Designing an antibody Fv against a Rhodobacterales DUF7742 protein

The target is a DUF7742 domain-containing protein from unclassified Rhodobacterales.

Target sequence (residues unprefixed below): MRAASGAELLLLARCLSRLPVGKRESVATAIIVETQVAADHLRQTGRLHPFGDGSLLARCHQLSPPPEPVTLDREGLHCVILAAEVLLRHSDP

Starting Fv (heavy chain H:, light chain L:, each numbered sequentially): VH: QVQLKESGPGLVAPSQSLSITCTVSGLLDPNSLWNWVRQPPGKGLEWLGMISYQGDTEYNSTLKSRLSISKDNSKSQIFLKMNSLQTIDDARYYCVRVTLTFMIIDYWGQGTLVTVSA VL: QAVVTQESALTTSPGETVTLTCRSSTGAVTTAAYDNWVQEKPDHLFTGLIGATGDRMPGVPARFSGSLIGDKAALTITGAQTEDEAIYFCALTILLVWVFGGGTKLTVL

Predicted structure:
């Protein structure tokens, strides 16, 4: 997948905020893997995958994110931090 | 509330093709995957394949050579075609909706019985 | 090829708590498998009960709950009722490919 934008990082955090705390890390990991699969599919075949075009934007919108931006209070910051940590773990060196 | 209704031929001769139509109440939701599942008599569930709103498909790898799933968004219809039926294909065939929102299986049709006999 | 394994049959009594389990041959079940639970009642009636591990579908009684226990997905019925006698399937997905368990026949006596 291409590098996520700052707006995509916040969109991922917004998707996680609607989840119970214990689900957030594994679901964030799944979203990123699904996004990578969609990106690889597009690259290899020239066709869109059901998970979208290989962007976090496309995949996260499929998850019906809350309409309001994440509030950067303590809980919202934890969602942003978690989203960033999971993205970092799945980024190429 | 979404309703799914399958319509199929009932009886199919061996080696012939099966065509089943799933009619969905209302418009097809772009955030949904439309799946086909079958249940042979007295047995469990077997996933056959799916189609997305954009027309992308995935199939059960053991059946892929015999399956074709298509749809018509304007008629809110999903189609299953399966070739070269044999008695092992006796089953009740179901149309099943899955949301892309966390992959939830939320609506099932009543299914249509297909029997393969001479 | 992933295989999803469930108890073939369980027996309980009205008012008892019973837990059905769902194991994957590919490893521990996590929320990334998007585990779902589906009920089959007589006349081939299939109803979604639980999606995404713990999300109860609208109209499903509160006695039904989903969770992950150890390496398995679990469906718990707290205070089983005679009408809960049914076959329960778990379903796991890996990248849009679904695998159903063999189903657990629950008898309530």
């Amino acid at each position: 997948m291409r590098a996520a934008s700052g707006a995509e990082l916040l969109l991922l955090a917004r998707c996680l905020s609607r989840l119970p705390v214990g689900k957030r890390e594994s679901v964030a990991t799944a979203i990123i893997v699904e996004t990578q699969v969609a990106a690889d599919h597009l690259r290899q075949t020239g066709r869109l995958h059901p998970f979208g075009d290989g962007s976090l934007l496309a995949r996260c919108h499929q998850l019906s994110p809350p309409p309001e931006p994440v509030t950067l209070d303590r809980e919202g910051l934890h969602c942003v931090i978690l989203a960033a940590e999971v993205l970092l773990r799945h980024s190429d060196p | 509330q979404v309703q799914l209704k399958e319509s199929g031929p009932g009886l199919v001769a061996p080696s012939q093709s099966l065509s089943i139509t799933c009619t969905v109440s209302g418009l097809l939701d772009p955030n949904s995957l439309w799946n086909w599942v079958r249940q042979p008599p007295g047995k469990g569930l077997e996933w056959l394949g799916m189609i997305s709103y954009q027309g992308d498909t995935e199939y059960n790898s053991t059946l892929k050579s015999r399956l074709s799933i298509s749809k018509d968004n304007s008629k809110s219809q999903i189609f299953l075609k399966m070739n070269s039926l044999q008695t092992i294909d006796d089953a009740r065939y179901y149309c099943v909706r899955v949301t892309l929102t966390f992959m939830i299986i939320d609506y099932w049709g009543q299914g249509t019985l297909v029997t393969v006999s001479a | 090829q992933a295989v999803v394994t469930q108890e073939s049959a369980l027996t309980t009594s009205p008012g008892e708590t019973v837990t059905l389990t769902c194991r994957s041959s590919t490893g521990a079940v996590t929320t990334a498998a998007y585990d779902n639970w589906v009920q089959e009642k007589p006349d081939h009636l299939f109803t979604g009960l639980i999606g995404a591990t713990g999300d109860r579908m609208p109209g499903v009684p509160a006695r039904f709950s989903g969770s992950l226990i150890g390496d398995k997905a679990a469906l718990t019925i707290t205070g089983a009722q005679t009408e809960d006698e049914a076959i329960y399937f778990c379903a796991l997905t890996i990248l849009l490919v679904w695998v159903f368990g063999g189903g657990t026949k629950l008898t309530v006596l």

All structures and binding effects here are computational predictions, with no experimental measurement behind them.

Trial 1. Problem: H:Asp56 in CDR-H2 rests against Pro50, in a target loop. Could you say whether H:Asp56Ser is likely to hurt the interaction? Solution: No, it is predicted to help, and this design becomes the baseline, the best so far. Serine keeps the Pro50 contact and hydrogen-bonds to the Leu48 backbone. A neutral side chain probably suits the nonpolar proline ring better than a carboxylate does.

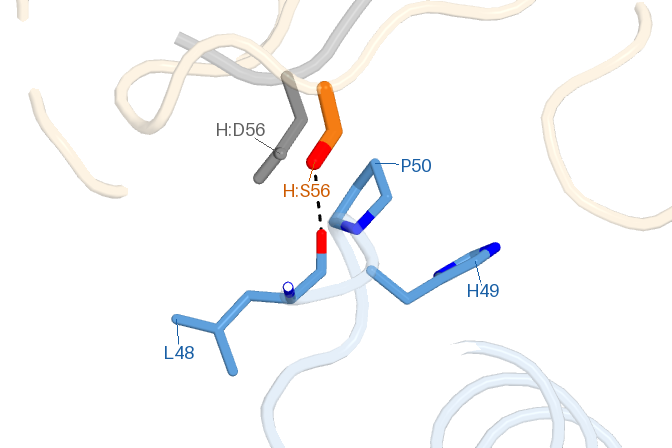
H:Asp56Ser beside Leu48, His49 and Pro50, with the old side chain gray, the new one orange and target residues blue. The close-ups each come from a single predicted structure, whose polar contacts are dashed; some don't hold up in repeat predictions, and the text doesn't count them.

Trial 2. Problem: L:Tyr34 in CDR-L1 hydrogen-bonds to Glu34 on a target helix. True or false: L:Tyr34Arg changes predicted binding very little. Solution: False; it deteriorates sharply, and the baseline stands. No reliable binding pose emerges. Although arginine could in principle pair with glutamate, its flexible, charged chain seems a poor substitute for a rigid ring bearing a hydroxyl.

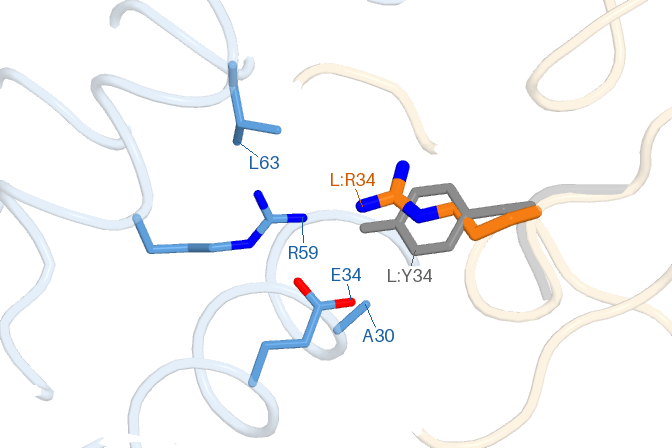
L:Tyr34Arg overlaid on the baseline pose, near Ala30, Glu34, Arg59 and Leu63.

Trial 3. Problem: L:Gly54 in CDR-L2 grazes Lys23, and L:Leu96 in CDR-L3 lies against Pro50 and Phe51. Does L:Gly54Asp/L:Leu96Trp compromise recognition of the target? Solution: No, predicted recognition is essentially unaffected, and neither mutation is kept. The aspartate forms a salt bridge with Lys23, and the tryptophan touches Val33, Val37 and Phe51. However, it gives up Pro50, and L:Leu95 loses Glu34 and Val37, so gains and losses may cancel.

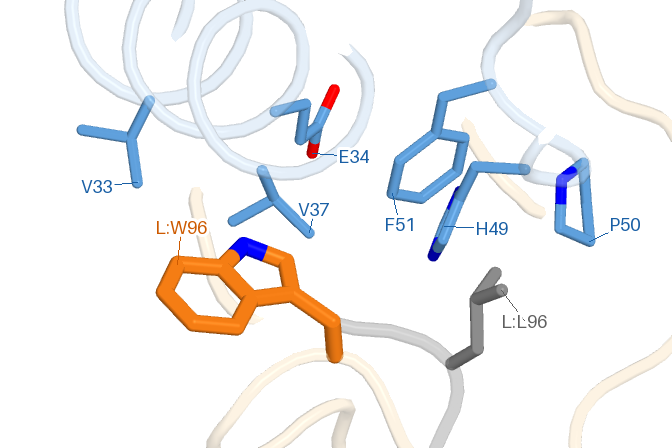
L:Leu96Trp among Val33, Val37, Pro50 and Phe51.

Trial 4. Problem: L:Tyr34 still makes its hydrogen bond to Glu34. Is complex formation favoured or disfavoured by L:Tyr34Asn? Solution: It is strongly disfavoured in the prediction, so tyrosine stays. The model cannot place this variant on the target with confidence. Asparagine can donate hydrogen bonds, but it is probably too short to stand in for tyrosine.

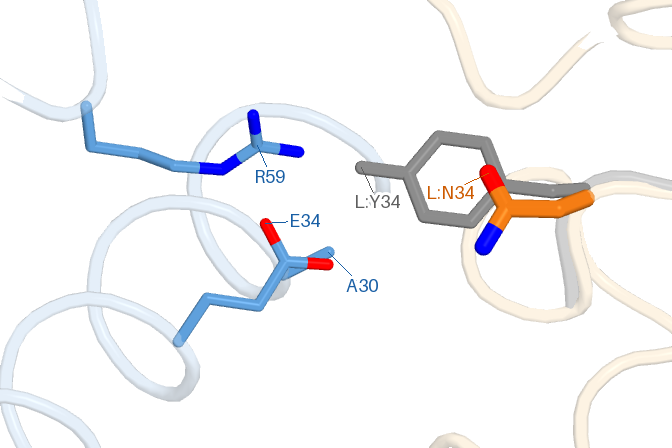
L:Tyr34Asn overlaid on the baseline pose, near Ala30, Glu34 and Arg59.

Trial 5. Problem: H:Ser56 touches Pro50 and hydrogen-bonds to the Leu48 backbone. Does H:Ser56Tyr reduce the binder's predicted affinity? Solution: No, it raises it, and H:Tyr56 enters the baseline. The backbone bond is gone, but the ring lies against His41, His49 and Pro50. Aromatic rings pack well with histidine and proline, which may make up for the lost bond.

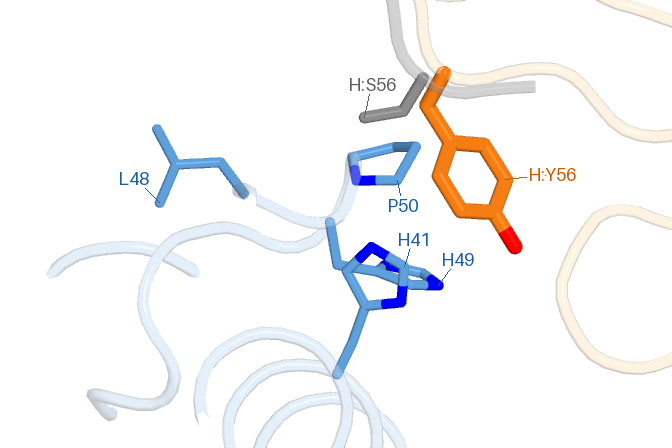
H:Ser56Tyr with His41, Leu48, His49 and Pro50.

Trial 6. Problem: H:Gln54 in CDR-H2 has no consistent contact with the target. Could you say whether H:Gln54Tyr is likely to hurt the interaction? Solution: Yes, it likely hurts it badly, and the baseline is unchanged. The variant has no dependable pose. Contacts do not explain this, though an indirect effect on the shape of CDR-H2 is possible.

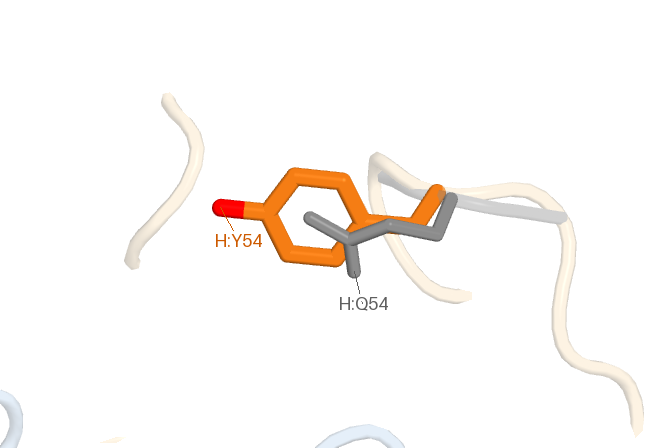
H:Gln54Tyr overlaid on the baseline pose, with no target residue close enough to draw.

Trial 7. Problem: L:Leu96 sits against Pro50 and Phe51. True or false: L:Leu96Ile changes predicted binding very little. Solution: True, and leucine is retained. Isoleucine keeps only Phe51, but H:Leu33 now reaches Pro50, while H:Met103 and L:Leu95 reach Phe51. This nonpolar patch seems to accept different hydrophobic shapes, with neighbours sharing the packing.

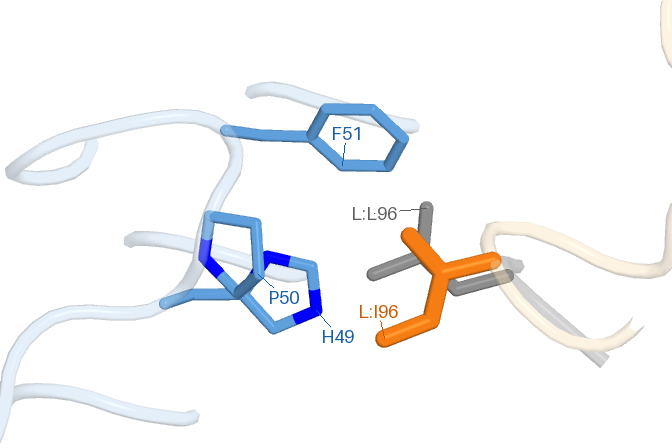
L:Leu96Ile beside His49, Pro50 and Phe51.

Trial 8. Problem: L:Thr53 in CDR-L2 brushes Lys23, and L:Leu95 in CDR-L3 packs against Val37. Does L:Thr53Ala/L:Leu95Asn compromise recognition of the target? Solution: No, predicted recognition improves, and both mutations join the baseline. The alanine only skims Arg18, Leu19 and Pro20, and the asparagine only skims Val37 and Phe51. Such faint contacts do not account for the gain, and neither mutation can be credited alone.

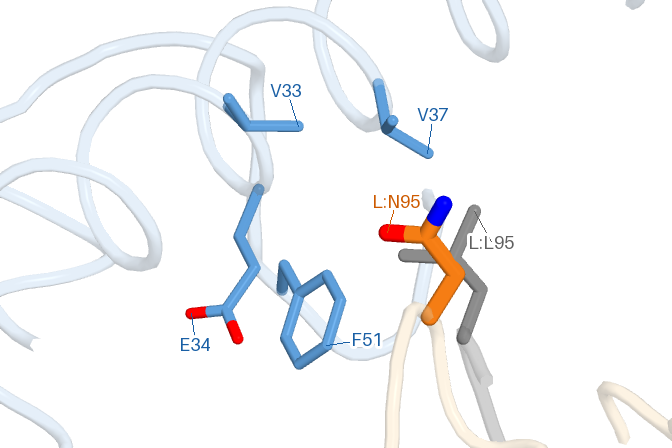
L:Leu95Asn near Val33, Glu34, Val37 and Phe51.

Trial 9. Problem: H:Leu33 in CDR-H1 lightly touches Pro50. L:Tyr34 now packs against Ala30 and Glu34 and hydrogen-bonds to both Glu34 and Arg59. Is complex formation favoured or disfavoured by H:Leu33Met/L:Tyr34Phe? Solution: It is predicted to be strongly disfavoured, and the pair is dropped. Methionine still just touches Pro50, while phenylalanine keeps the packing but loses both hydrogen bonds. The missing hydroxyl is the likelier cause, although the methionine may contribute.

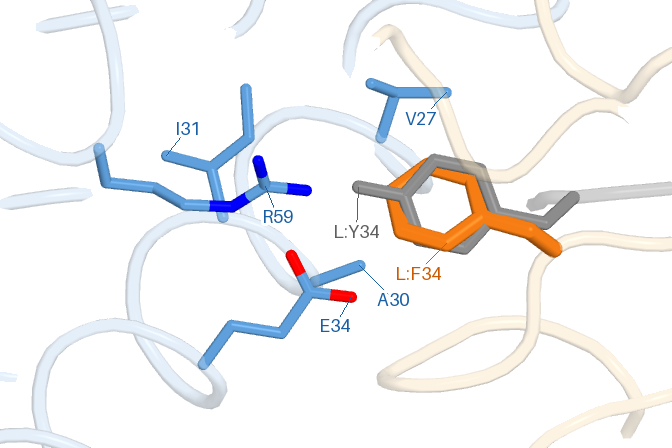
L:Tyr34Phe with Ala30, Glu34 and Arg59.

Trial 10. Problem: H:Tyr56 covers His41, His49 and Pro50. Does H:Tyr56Gln reduce the binder's predicted affinity? Solution: No, it leaves it about as it is, and the baseline keeps tyrosine. Glutamine holds only Pro50, while H:Phe102 picks up Arg18. The histidine contacts appear dispensable in this design.

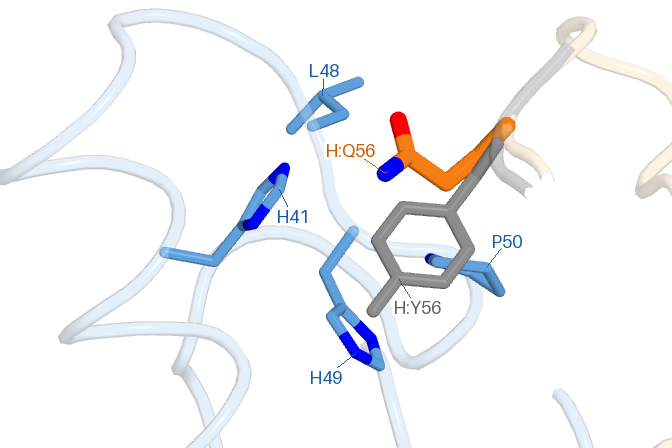
H:Tyr56Gln next to His41, Leu48, His49 and Pro50.

Trial 11. Problem: H:Tyr56 again starts against His41, His49 and Pro50. Could you say whether H:Tyr56Ser is likely to hurt the interaction? Solution: No, the predicted interaction stays about the same, as does the baseline. Serine touches Pro50 and restores the bond to the Leu48 backbone. Tyrosine's advantage in trial 5 does not reappear, so it may be modest or depend on the light-chain mutations made since.

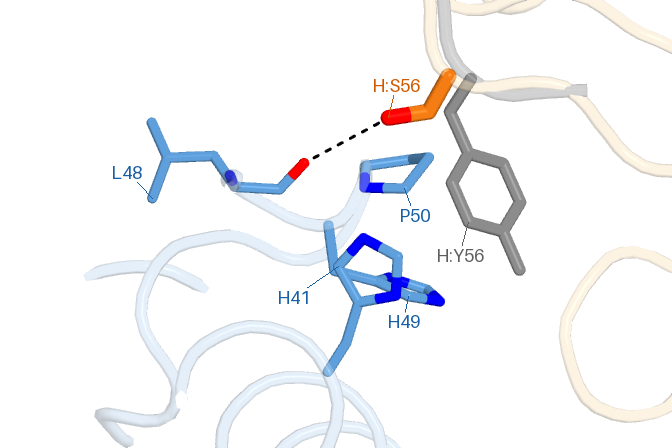
H:Tyr56Ser alongside His41, Leu48, His49 and Pro50.

Trial 12. Problem: H:Ser52 in CDR-H2 contacts Pro50. H:Leu100 in CDR-H3 packs against Phe51 and Gln62, and its backbone hydrogen-bonds to Arg59. True or false: H:Ser52Ala/H:Leu100Glu changes predicted binding very little. Solution: False; it deteriorates, and neither mutation is carried forward. Alanine keeps Pro50, but glutamate makes only glancing contacts, with no salt bridge to Arg59. H:Asn31 also loses its bond to the Gln62 backbone. Replacing nonpolar packing with a charge is a plausible cause, though the mutations are not separated.

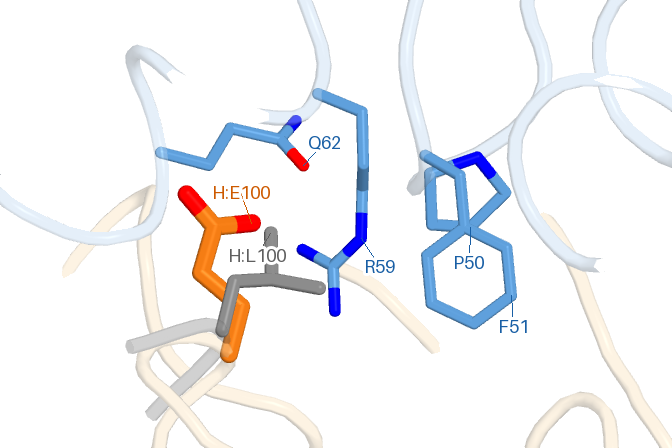
H:Leu100Glu among Pro50, Phe51, Arg59 and Gln62.

Trial 13. Problem: H:Phe102 in CDR-H3 sits against the hydrophobic cluster of Leu19, Val27 and Leu63. Does H:Phe102Ile compromise recognition of the target? Solution: Yes, predicted recognition is severely compromised, so phenylalanine remains. Isoleucine only grazes those residues and Arg59, and the bond from H:Asn31 to Gln62 disappears. Its branch next to the backbone may prevent it from settling into the cluster.

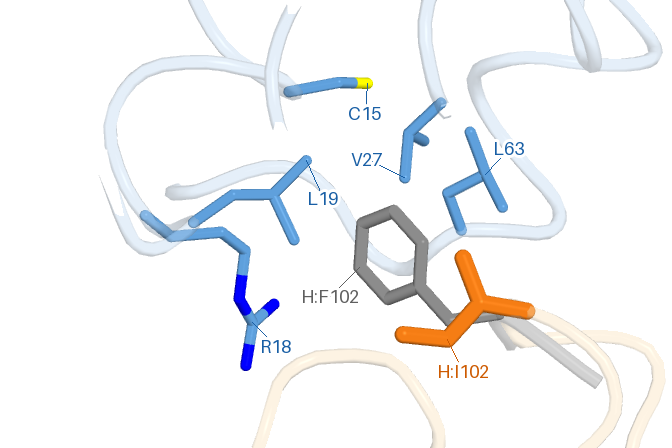
H:Phe102Ile facing Leu19, Val27 and Leu63.

Trial 14. Problem: L:Ala52 in CDR-L2 hydrogen-bonds to Lys23 through its backbone. Is complex formation favoured or disfavoured by L:Ala52Val? Solution: Neither; it is predicted to be largely unaffected, and alanine stays. Valine packs against Lys23 in place of the hydrogen bond. Lysine's long aliphatic stem can accept such a contact, which may make this an even trade.

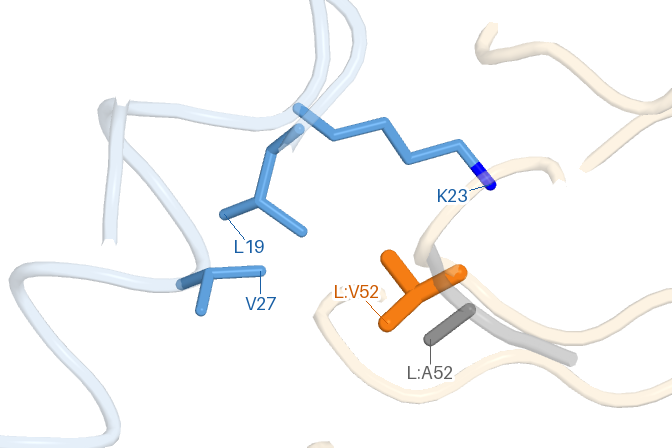
L:Ala52Val near Leu19, Lys23 and Val27.

Trial 15. Problem: H:Phe102 spans Leu19, Val27 and Leu63. Does H:Phe102Leu reduce the binder's predicted affinity? Solution: No, it leaves it roughly unchanged, and the baseline holds. Leucine packs only against Leu63, yet fares far better than its isomer isoleucine. Like phenylalanine, it branches farther from the backbone, which suggests that shape matters more here than aromaticity.

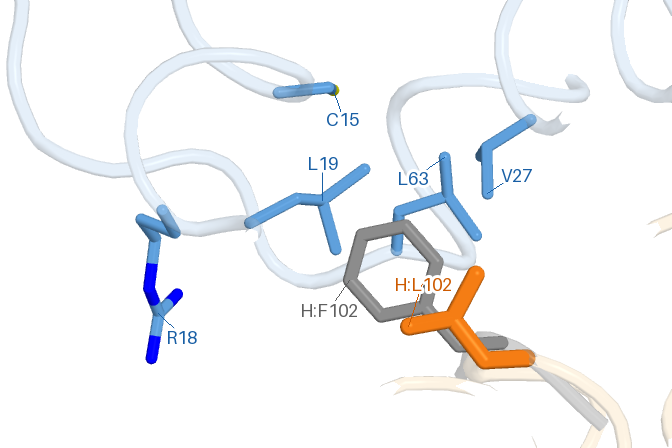
H:Phe102Leu facing Leu19, Val27 and Leu63.

Trial 16. Problem: H:Tyr56 touches His41, His49 and Pro50, and H:Phe102 touches Leu19, Val27 and Leu63. Could you say whether H:Tyr56Ser/H:Phe102Trp is likely to hurt the interaction? Solution: Yes, it likely does, and the pair is set aside. Serine contacts Pro50 and the Leu48 backbone, while tryptophan keeps the cluster and adds Cys15. Since H:Tyr56Ser alone is neutral in trial 11, suspicion falls on the tryptophan. Its contacts show no defect, but it may be too bulky.

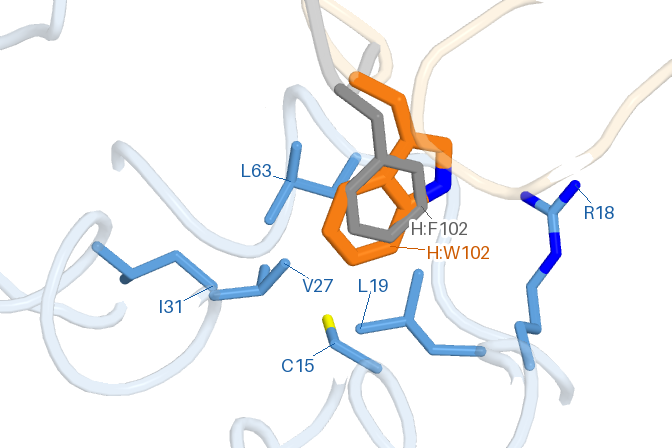
H:Phe102Trp with Cys15, Leu19, Val27 and Leu63.

Trial 17. Problem: H:Tyr56 lies against His41, His49 and Pro50, while L:Asn95 skims Val37 and Phe51. True or false: H:Tyr56Gly/L:Asn95Asp changes predicted binding very little. Solution: False; it deteriorates greatly, and the baseline is retained. Glycine makes no lasting contact, and aspartate only brushes Val37. Losing the Pro50 contact, placing a charge by a nonpolar surface, or both could be responsible.

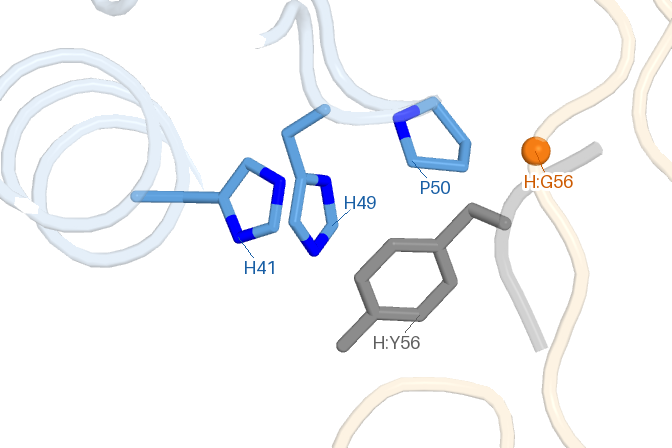
H:Tyr56Gly near His41, His49 and Pro50.

Trial 18. Problem: H:Ser52 rests on Pro50, and L:Asn95 lightly touches Val37 and Phe51. Does H:Ser52Leu/L:Asn95Trp compromise recognition of the target? Solution: Yes, predicted recognition is heavily compromised, and neither mutation is kept. No trustworthy pose is found. Both side chains grow, so crowding is plausible, but it cannot be assigned to either position.

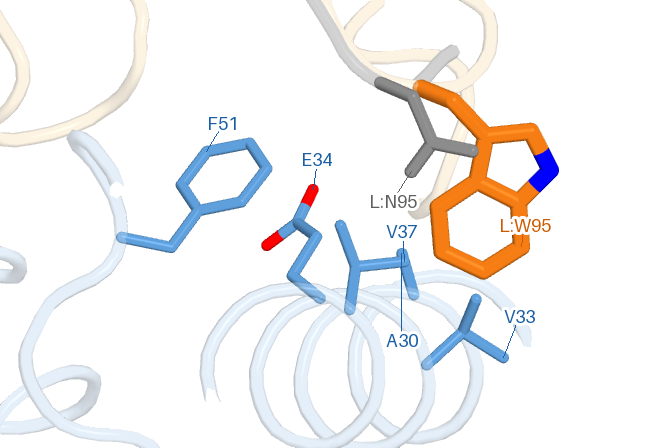
L:Asn95Trp overlaid on the baseline pose, near Val33, Glu34, Val37 and Phe51.

The best design overall is the baseline from trial 8, which differs from the start by H:Asp56Tyr/L:Thr53Ala/L:Leu95Asn. It is predicted to bind far better than the starting Fv, and its interface is modelled with confidence.

Final sequence: VH: QVQLKESGPGLVAPSQSLSITCTVSGLLDPNSLWNWVRQPPGKGLEWLGMISYQGYTEYNSTLKSRLSISKDNSKSQIFLKMNSLQTIDDARYYCVRVTLTFMIIDYWGQGTLVTVSA VL: QAVVTQESALTTSPGETVTLTCRSSTGAVTTAAYDNWVQEKPDHLFTGLIGAAGDRMPGVPARFSGSLIGDKAALTITGAQTEDEAIYFCALTINLVWVFGGGTKLTVL

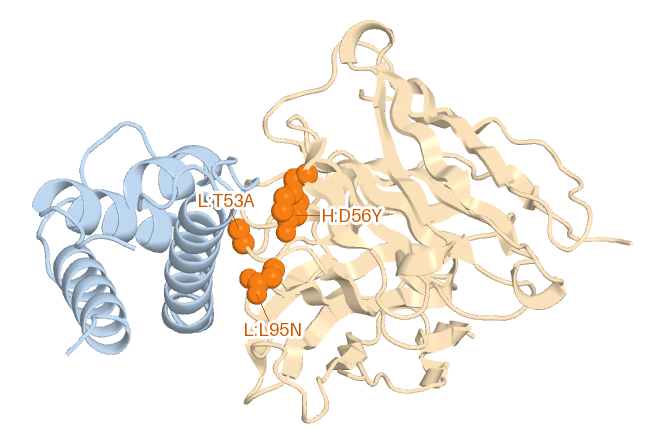
The whole final complex, with the target pale blue, the binder pale orange and the side chains that differ from the start as orange spheres.

Against this target, the predictions favour tyrosine at L:34, with its ring against Ala30 and its hydroxyl between Glu34 and Arg59. At H:102 they favour phenylalanine or leucine for the Leu19, Val27 and Leu63 cluster. Around Pro50 and Phe51, they favour a neutral side chain at H:56 (tyrosine, serine or glutamine) and a hydrophobic one at L:96. Leucine at H:100, a small residue at H:52, and L:Ala53 together with L:Asn95 are also preferred, although these are judged only in pairs.

The final model also has H:Asn31 and H:Thr101 hydrogen-bonding to the Gln62 backbone, and L:Asp35 and the L:Ala52 backbone holding Lys23. Of these four binder positions, only L:52 is varied, and it tolerates valine.

The predictions argue against replacing L:Tyr34, and against isoleucine or probably tryptophan at H:102, aspartate at H:56 and tyrosine at H:54. With less certainty, they disfavour acidic residues at H:100 and L:95, glycine at H:56, and added bulk at H:52 and L:95. Extra contacts alone do not reliably improve predicted binding.